The target is a GntR C-terminal domain-containing protein from Rhodobacterales, possibly just one domain of it: MLSRDGRSLIVASLDHNQMAELYVVRGELEGLAARLAARHATAEEVRVLREMVEEDDALRDNPAALARANRRFHKQIHLASHNRYLVQQLDLVHRSMALMATSSLAVHGRGAIAQDEHNNIVKMIEQRNEDGADEALRLHISVAFMTRLKQDAARRKEEG

The starting design is a helical minibinder of 64 residues: SIIELIREKINNPDKQEELMDILDDYVYTQAEEHGGKDLASKDNEEFQIALAAYKYLFEKKYRQ

A model of the two together, with the target as the first chain:
């Protein structure tokens, strides 16, 4: 049955569908980027990724700083894949995500969970484990999407 | 300030990619800091200007 004005349910459904479609593409491309980073990253690039994870641990109580750090971390993996065409497509995906960030599905409060996930991704890249890096980053994206859905559900209960 | 960066860069084609990166980061981090709130519906003039500038550059670059 429709919500209070019908339009709210229709708009919410379209927003969820659009974001879900984007996250499917994001998961595939980010996973590939992690796989290629495990294969192609230079020793210096691997060290930078490790340093980023260690430094970000200090930011867990600063959501804005942590969000910027998260974006830099993903971009660093994309660059470490050493595939310019993949980087170009991921730029479009991430810019599309920012454009949708004003929707009710904007992510909030993932700090400690994301840090553990970032650490596991870097471990796989350090070990040159291509399949492990792919799986870890895909899982990270899946958890990010599910967290966003849970936050939206919790917010609606608080407003109800 | 983000408004000063927009004024400086938005009409210079050579600086528009840099500005897109700056605005992308700004819009995303504001959304993360405020959680699932719809920032587009608020009387946040700075954010609204940044979002409008970002949409303009996004449409110009991708045209779809």
């Amino acid at each position: 049955m429709l919500s209070r004005d019908g339009r709210s349910l229709i708009v919410a459904s379209l927003d969820h569908n659009q974001m879900a479609e984007l996250y499917v593409v994001r998961g595939e491309l980010e996973g590939l980027a992690a796989r290629l980073a495990a294969r192609h990253a230079t020793a210096e690039e691997v060290r930078v990724l490790r340093e980023m994870v260690e430094e970000d641990d200090a930011l867990r109580d600063n959501p804005a700083a942590l969000a910027r750090a998260n974006r830099r971390f993903h971009k660093q993996i994309h660059l470490a894949s050493h595939n310019r065409y993949l980087v170009q497509q991921l730029d479009l995906v991430h810019r599309s995500m920012a454009l949708m960030a004003t929707s009710s599905l904007a992510v909030h409060g993932r700090g400690a969970i994301a840090q553990d996930e970032h650490n596991n991704i870097v471990k796989m890249i350090e070990q040159r484990n291509e399949d492990g890096a792919d799986e870890a980053l895909r899982l990270h994206i899946s958890v990010a999407f599910m967290t966003r859905l849970k936050q939206d559900a919790a917010r609606r209960k608080e407003e109800g | 300030s983000i408004i000063e960066l927009i004024r400086e860069k938005i009409n210079n084609p050579d600086k528009q990619e840099e500005l897109m990166d700056i605005l992308d980061d700004y819009v995303y981090t504001q959304a993360e800091e405020h959680g699932g709130k719809d920032l587009a519906s608020k009387d946040n003039e700075e954010f609204q200007i940044a979002l409008a500038a970002y949409k303009y550059l996004f449409e110009k670059k991708y045209r779809q």

The site on the target includes a helical stretch carrying Ala64, Ala67, Arg68 and Arg71, another running from Gln88 to Leu99, and the loop that follows as far as His108. It mixes positive charges, such as Arg71 and Arg95, with nonpolar surface at Leu92, Met97, Ala98 and Leu99. The binder meets it mainly through its second and fourth helices.

All structures and binding outcomes here come from computation, and none has been measured. Each variant is made by editing the best binder so far, called the template, and is compared with it.

## Variant 1: positions 28 and 58

The edits are tyrosine 28 to phenylalanine and phenylalanine 58 to leucine. In the template, Tyr28 rests against the target's Arg71, Met97 and Ala98, while Phe58 covers the target's Leu92, Arg95, Ser96 and Leu99.

Introduced into the binder, the pair gives a predicted affinity that is severely compromised. No reliable binding position emerges. Leucine may be too small to fill the place of Phe58, but the two edits cannot be judged separately.

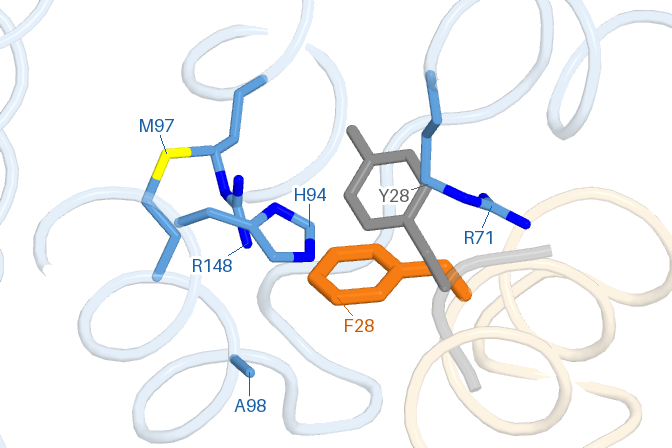
Tyrosine 28 to phenylalanine, with the old side chain in gray, the new one in orange, and target residues including Arg71, Met97 and Ala98 in blue. In every panel, a dashed line is a polar contact in that particular model; the text counts only contacts that most of the models share.

## Variant 2: positions 28 and 55

Next come tyrosine 28 to tryptophan and lysine 55 to valine. Tyr28 lies between the target's Arg71 and Ala98, and Lys55, on the fourth helix, leans on the target's Leu99.

The computed verdict is greatly reduced binding, with no dependable complex. The larger ring may fit poorly, or valine, which branches close to the backbone, may unsettle the helix.

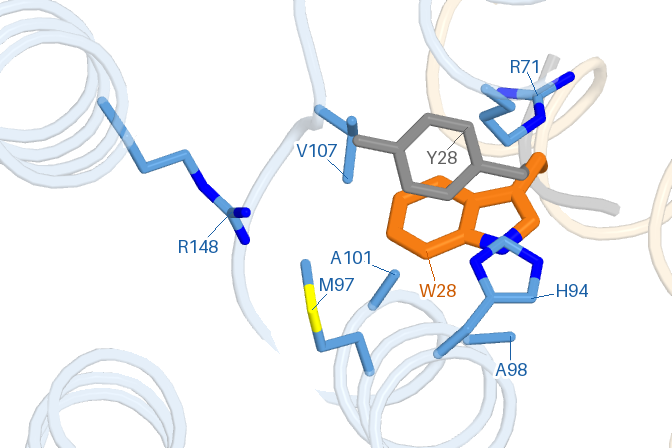
Tyrosine 28 to tryptophan, near the target's Arg71, His94, Met97 and Ala98.

## Variant 3: positions 34 and 40

This variant changes histidine 34 to asparagine and alanine 40 to glycine. His34 has no lasting contact with the target, and Ala40, on the third helix, only grazes the target's Thr102.

Following these edits, the binder is predicted to bind about as strongly as before. Neither new residue holds a contact, though the binder's Tyr28 now also reaches the target's Ala67. Both positions seem peripheral, and the edits are not kept.

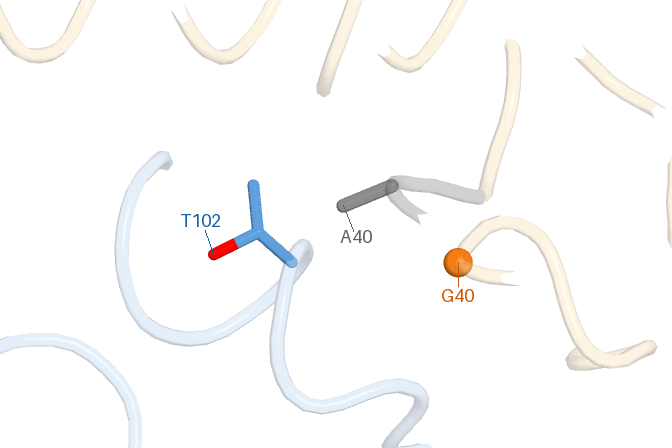
Alanine 40 to glycine, beside the target's Thr102.

## Variant 4: positions 40 and 54

Here the edits are alanine 40 to histidine and tyrosine 54 to glutamate. Ala40 sits at the rim of the interface. Tyr54, on the fourth helix, lies against the target's Arg95, Ala98 and Leu99 and hydrogen-bonds to that arginine's backbone.

Once in the binder, these edits give a far lower expected affinity, and its placement becomes uncertain. A charge beside nonpolar surface could be costly, as could the extra bulk at position 40.

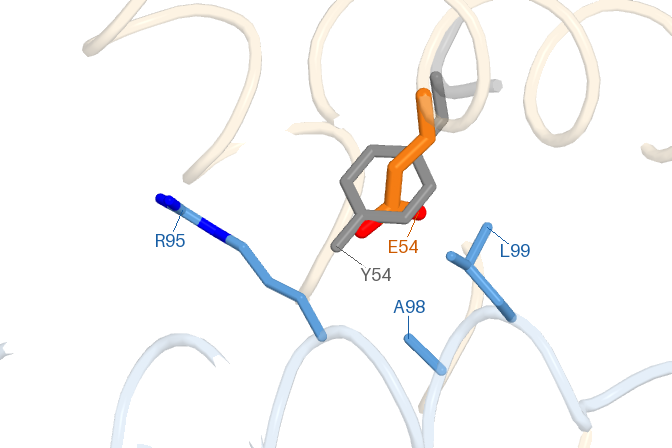
Tyrosine 54 to glutamate, with the target's Arg95, Ala98 and Leu99.

## Variant 5: positions 24 and 35

Aspartate 24 to lysine is paired with glycine 35 to lysine. Asp24, on the second helix, forms a salt bridge with the target's Arg71. Gly35, in a loop, brushes the target's Ala106 and Val107.

The verdict is a large predicted loss of binding, without a trustworthy pose. Added positive charge plausibly suits this arginine-rich site badly, and the loop may also need glycine's flexibility.

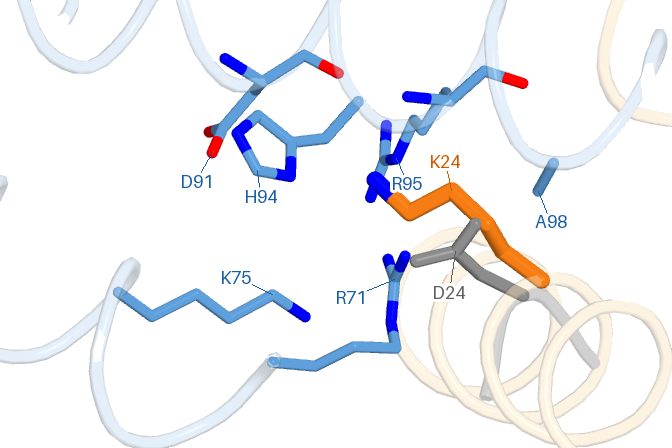
Aspartate 24 to lysine, laid onto the template's pose near the target's Arg71, Lys75, His94 and Arg95.

## Variant 6: positions 17 and 54

The edits are glutamate 17 to lysine and tyrosine 54 to phenylalanine. Both original residues engage the target's Arg95, Glu17 through a salt bridge and Tyr54 through packing and a hydrogen bond to its backbone.

Following the change, the binder is expected to bind more weakly. Its new contacts cannot be read with confidence. Reversing a charge next to an arginine is a likely cost, though the missing hydroxyl may contribute.

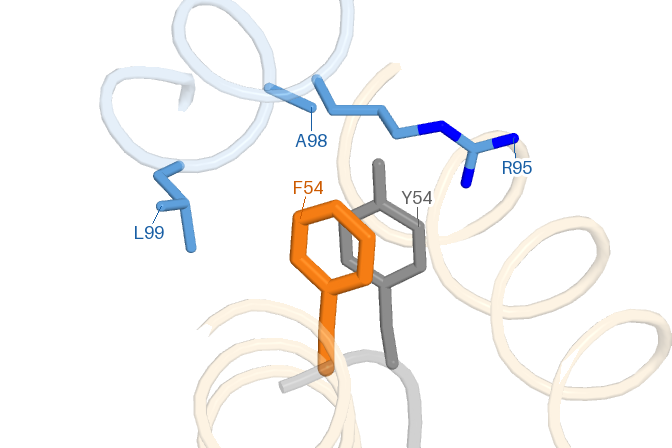
Tyrosine 54 to phenylalanine, with the target's Arg95, Ala98 and Leu99.

## Variant 7: positions 29 and 54

This variant combines threonine 29 to tyrosine with tyrosine 54 to serine. Thr29 touches the target's Ala67 and Arg68, while Tyr54 spans the target's Arg95, Ala98 and Leu99.

Built into the binder, the pair lowers the modelled affinity and leaves the docking unresolved. Serine offers little nonpolar surface, and a ring at position 29 may crowd the facing helix, so either could be responsible.

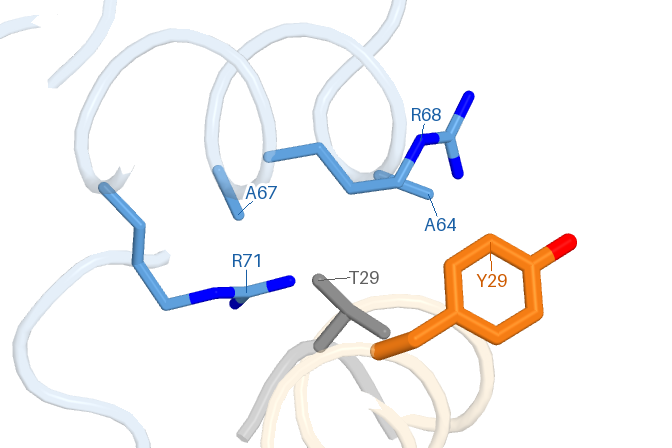
Threonine 29 to tyrosine, facing the target's Ala64, Ala67, Arg68 and Arg71.

## Variant 8: positions 54 and 62

Both edits fall on the fourth helix: tyrosine 54 to leucine and tyrosine 62 to phenylalanine. Each tyrosine touches and hydrogen-bonds to the target's Arg95, and Tyr62 also meets the target's Leu92.

The predicted verdict is much weaker binding, with no convincing bound arrangement. Neither replacement side chain can hydrogen-bond, so giving up these polar links together may be too much for this template.

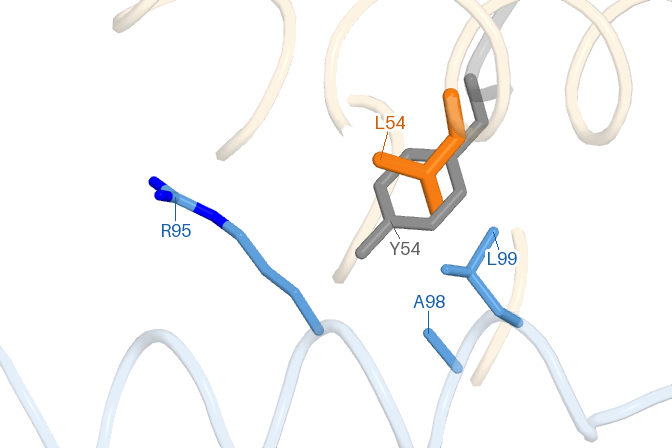
Tyrosine 54 to leucine, with the target's Arg95, Ala98 and Leu99.

## Variant 9: positions 32 and 35

Now the edits are glutamate 32 to aspartate and glycine 35 to tryptophan. Glu32 contacts the target's Ala67 and Val107 and shares a backbone hydrogen bond with its His108. Gly35 skims the same target loop.

With these edits, the binder is predicted to hold the target more weakly, and its position is uncertain. Aspartate may lack the necessary reach, or tryptophan may distort the binder's loop.

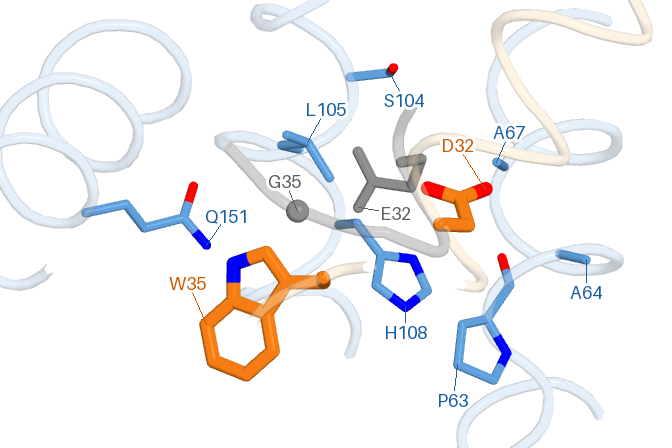
Glutamate 32 to aspartate and glycine 35 to tryptophan, near the target's Ala67, Ser104, Leu105 and His108.

## Variant 10: positions 24 and 39

Aspartate 24 to alanine comes with leucine 39 to asparagine. Asp24 pairs with the target's Arg71, while Leu39, on the third helix, makes no consistent contact.

Introduced into the binder, the pair gives an improved predicted affinity, and this variant becomes the template. Ala24 lightly touches the target's Ala98, and Asn39 has no regular partner.

The binder as a whole shifts. Its Glu32 gains contacts with the target's Ser103 and Leu105, including a hydrogen bond to the serine, while its Phe47 and Leu51 leave the target's Thr102. The binder's Asp25 now forms a salt bridge with the target's Arg71. The new seating may explain the gain, but neither edit can take the credit alone.

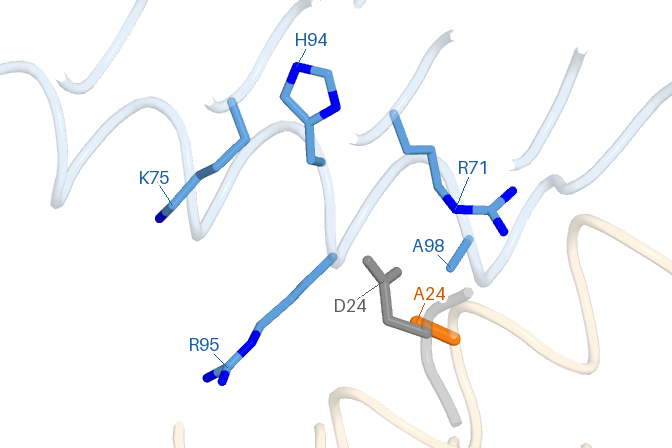
Aspartate 24 to alanine, near the target's Arg71, His94, Arg95 and Ala98.

## Variant 11: positions 20 and 55

The edits are methionine 20 to lysine and lysine 55 to phenylalanine. Met20 lies along the target's Arg95, and Lys55 against the target's Leu99.

The computed verdict is sharply reduced binding, with no reliable pose. Lysine at position 20 might repel the arginine, although a rigid ring at 55 could also interfere.

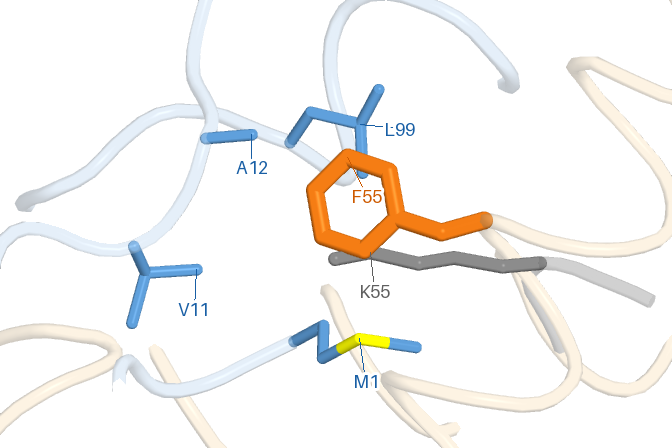
Lysine 55 to phenylalanine, with the target's Met1, Val11, Ala12 and Leu99.

## Variant 12: positions 29 and 37

This variant changes threonine 29 to tryptophan and lysine 37 to isoleucine. In the current template, Thr29 only skirts the target's Ala64, Arg68 and Arg71. Lys37, on the third helix, hydrogen-bonds to the backbone of the target's Leu99, and meets the target's Ala101 through packing and a bond between backbones.

Following these edits, modelled binding is weaker. Trp29 settles against the target's Ala64 and Arg68. Ile37 keeps the Ala101 contacts and touches Leu99, but cannot hydrogen-bond through its side chain. Elsewhere, the binder's Asp25 gains a hydrogen bond to the target's His94, and Tyr28 parts from the target's Arg71. The added contacts apparently do not repay the losses.

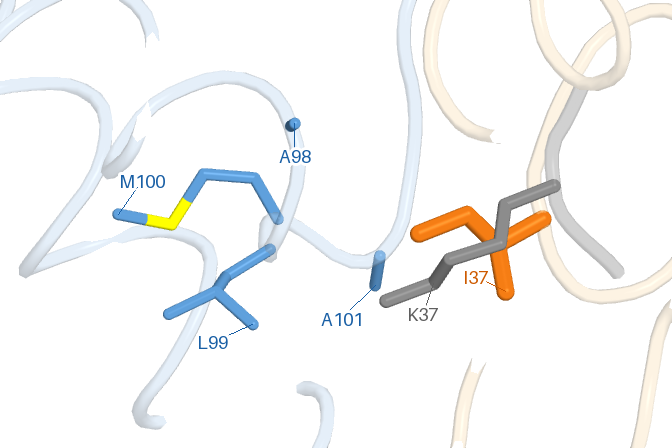
Lysine 37 to isoleucine, beside the target's Ala98, Leu99, Met100 and Ala101.

## Variant 13: positions 17 and 32

Here the edits are glutamate 17 to tryptophan and glutamate 32 to tryptophan. Glu17 pairs with the target's Arg95. Glu32 sits against the target's Ala67 and loop, hydrogen-bonding to Ser103 and the backbone from Ser104 to Ala106.

Placed in the binder, the tryptophans give a much poorer predicted affinity and no credible complex. A bulky, neutral ring probably cannot replace a carboxylate that attracts an arginine or accepts hydrogen bonds from a loop.

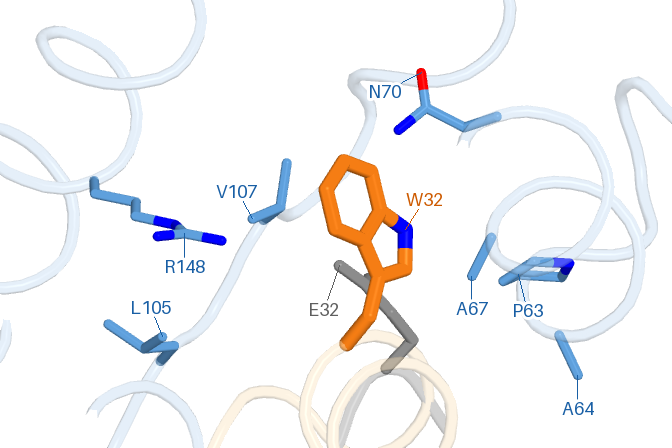
Glutamate 32 to tryptophan, near the target's Ala64, Ala67, Leu105 and Val107.

## Variant 14: positions 25 and 32

Aspartate 25 to glutamine is combined with glutamate 32 to arginine. Asp25 supplies the salt bridge to the target's Arg71, and Glu32 bonds to the target's loop.

The verdict is a steep fall in expected binding, with the binder's placement unresolved. Removing negative charges while adding a positive one probably works against a site lined with arginines.

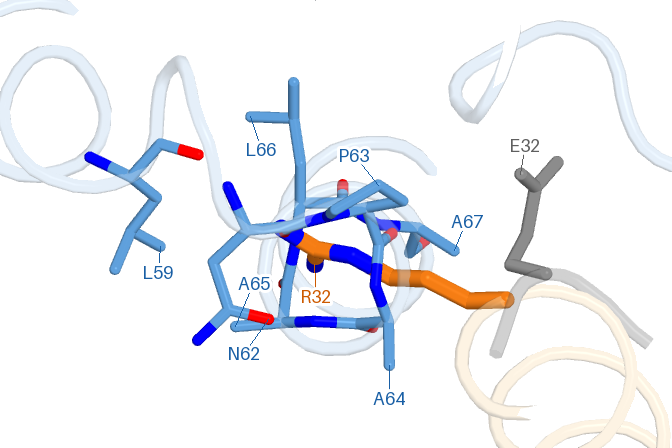
Glutamate 32 to arginine, laid onto the template's pose near the target's Pro63, Ala64 and Ala67.

## Variant 15: positions 17 and 61

The edits are glutamate 17 to glutamine and lysine 61 to glutamate. Glu17 forms a salt bridge with the target's Arg95, while Lys61 puts a like charge close to that arginine.

After these edits, the binder is predicted to bind more weakly. Gln17 makes a hydrogen bond in place of the salt bridge, and Glu61 finds no stable partner. The binder also loses Tyr28's contact with the target's Met97, Lys37's bond to the target's Leu99, and Tyr54's packing against Arg95. Any relief from repulsion seems too small to compensate.

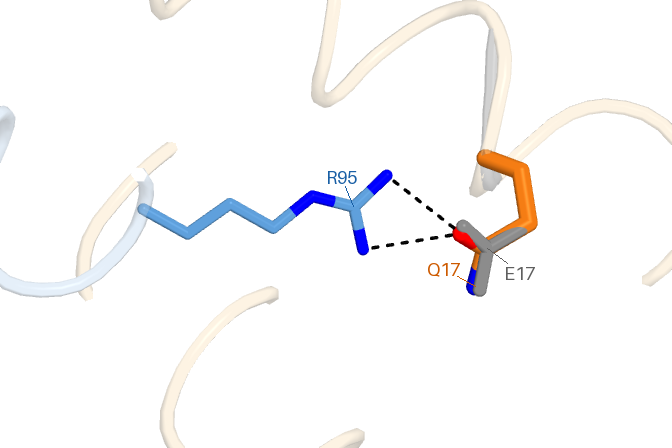
Glutamate 17 to glutamine beside the target's Arg95, with the old binder laid onto the new pose.

## Variant 16: positions 28 and 51

This variant pairs tyrosine 28 to phenylalanine with leucine 51 to tyrosine. Tyr28 rests on the target's Arg71, Met97 and Ala98 and hydrogen-bonds to that alanine's backbone. Leu51, on the fourth helix, has no persistent contact in this template.

Introduced into the binder, the pair gives a greatly improved predicted affinity, and both edits enter the template. Phe28 keeps the ring's neighbours and adds the target's His94. Tyr51 reaches the target's Leu99 and hydrogen-bonds to its backbone, while the binder's Lys37 gives up its own bond there.

Tyrosine plausibly turns an idle position into an anchor, though its share of the gain is not isolated. Phe28 also appears in variant 1, which suggests that the loss there comes from Leu58 or from the different template.

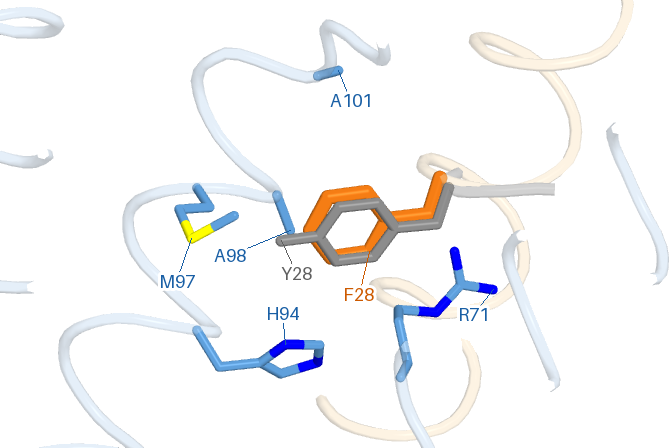
Tyrosine 28 to phenylalanine, among the target's Arg71, His94, Met97, Ala98 and Ala101.

## Variant 17: positions 27 and 54

The edits are valine 27 to isoleucine and tyrosine 54 to leucine. Val27 grazes the target's Ala98 and Ala101. Tyr54 still lies across the target's Arg95, Ala98 and Leu99, bonding to the arginine's backbone.

The computed verdict is improved binding, and the edits are kept. Ile27 just reaches the target's Ala98, and Leu54 rests on the target's Leu99. The binder's Ala31 loses its contact with the target's Ala101, and backbone hydrogen bonds disappear from the binder's Gly35 and Lys37 to the target's Arg155 and Ala101, respectively.

These contacts do not explain the gain. Leu54 may fare better than in variant 8 because the binder retains Tyr62 and now has Tyr51 nearby.

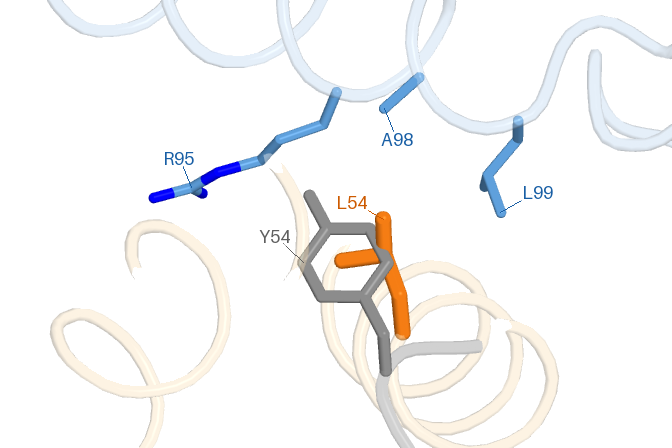
Tyrosine 54 to leucine, next to the target's Arg95, Ala98 and Leu99.

## What this target wants

Variant 17 is the best design overall, predicted to bind far better than the start. It carries Ala24, Ile27, Phe28, Asn39, Tyr51 and Leu54, and its sequence is: SIIELIREKINNPDKQEELMDILADYIFTQAEEHGGKDNASKDNEEFQIAYAALKYLFEKKYRQ

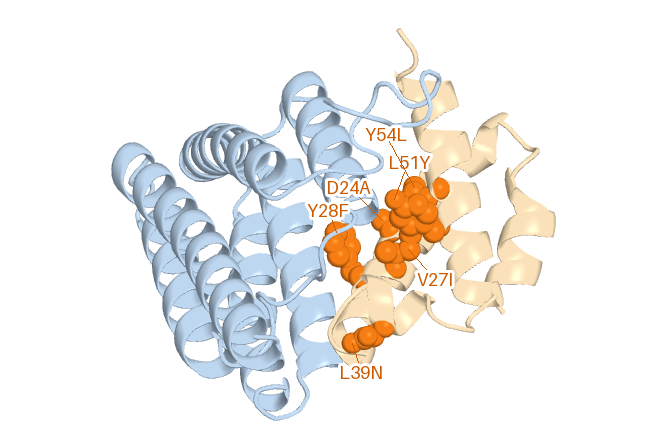
The final complex, with the target in pale blue, the binder in pale orange, and side chains that differ from the start as orange spheres.

The predictions favor an acidic second helix facing the target's arginines. The binder's Glu17 and Asp21 pair with the target's Arg95, although Glu17 also lies near the like charge of the target's Asp91. The binder's Met20 packs along Arg95, and its Tyr62 adds a hydrogen bond from the fourth helix. The target's Arg71 takes a salt bridge from the binder's Asp25 and a hydrogen bond from its Thr29.

They also favor aromatic rings at binder positions 28 and 58, covering the target's helix from Leu92 to Leu99. Near the end of that helix, the binder's Lys37 and Tyr51 offer hydrogen bonds to the backbone, and in that setting a nonpolar leucine is enough at position 54. Glutamate remains the preferred residue at binder position 32, beside the target's loop, while position 24 can be small and neutral.

Because the edits come in pairs, the warnings are tentative. The predictions argue against adding positive charge near the target's arginines, giving up the binder's acids at 17, 25 and 32, shrinking Phe58, or putting large rings at 29 and 32.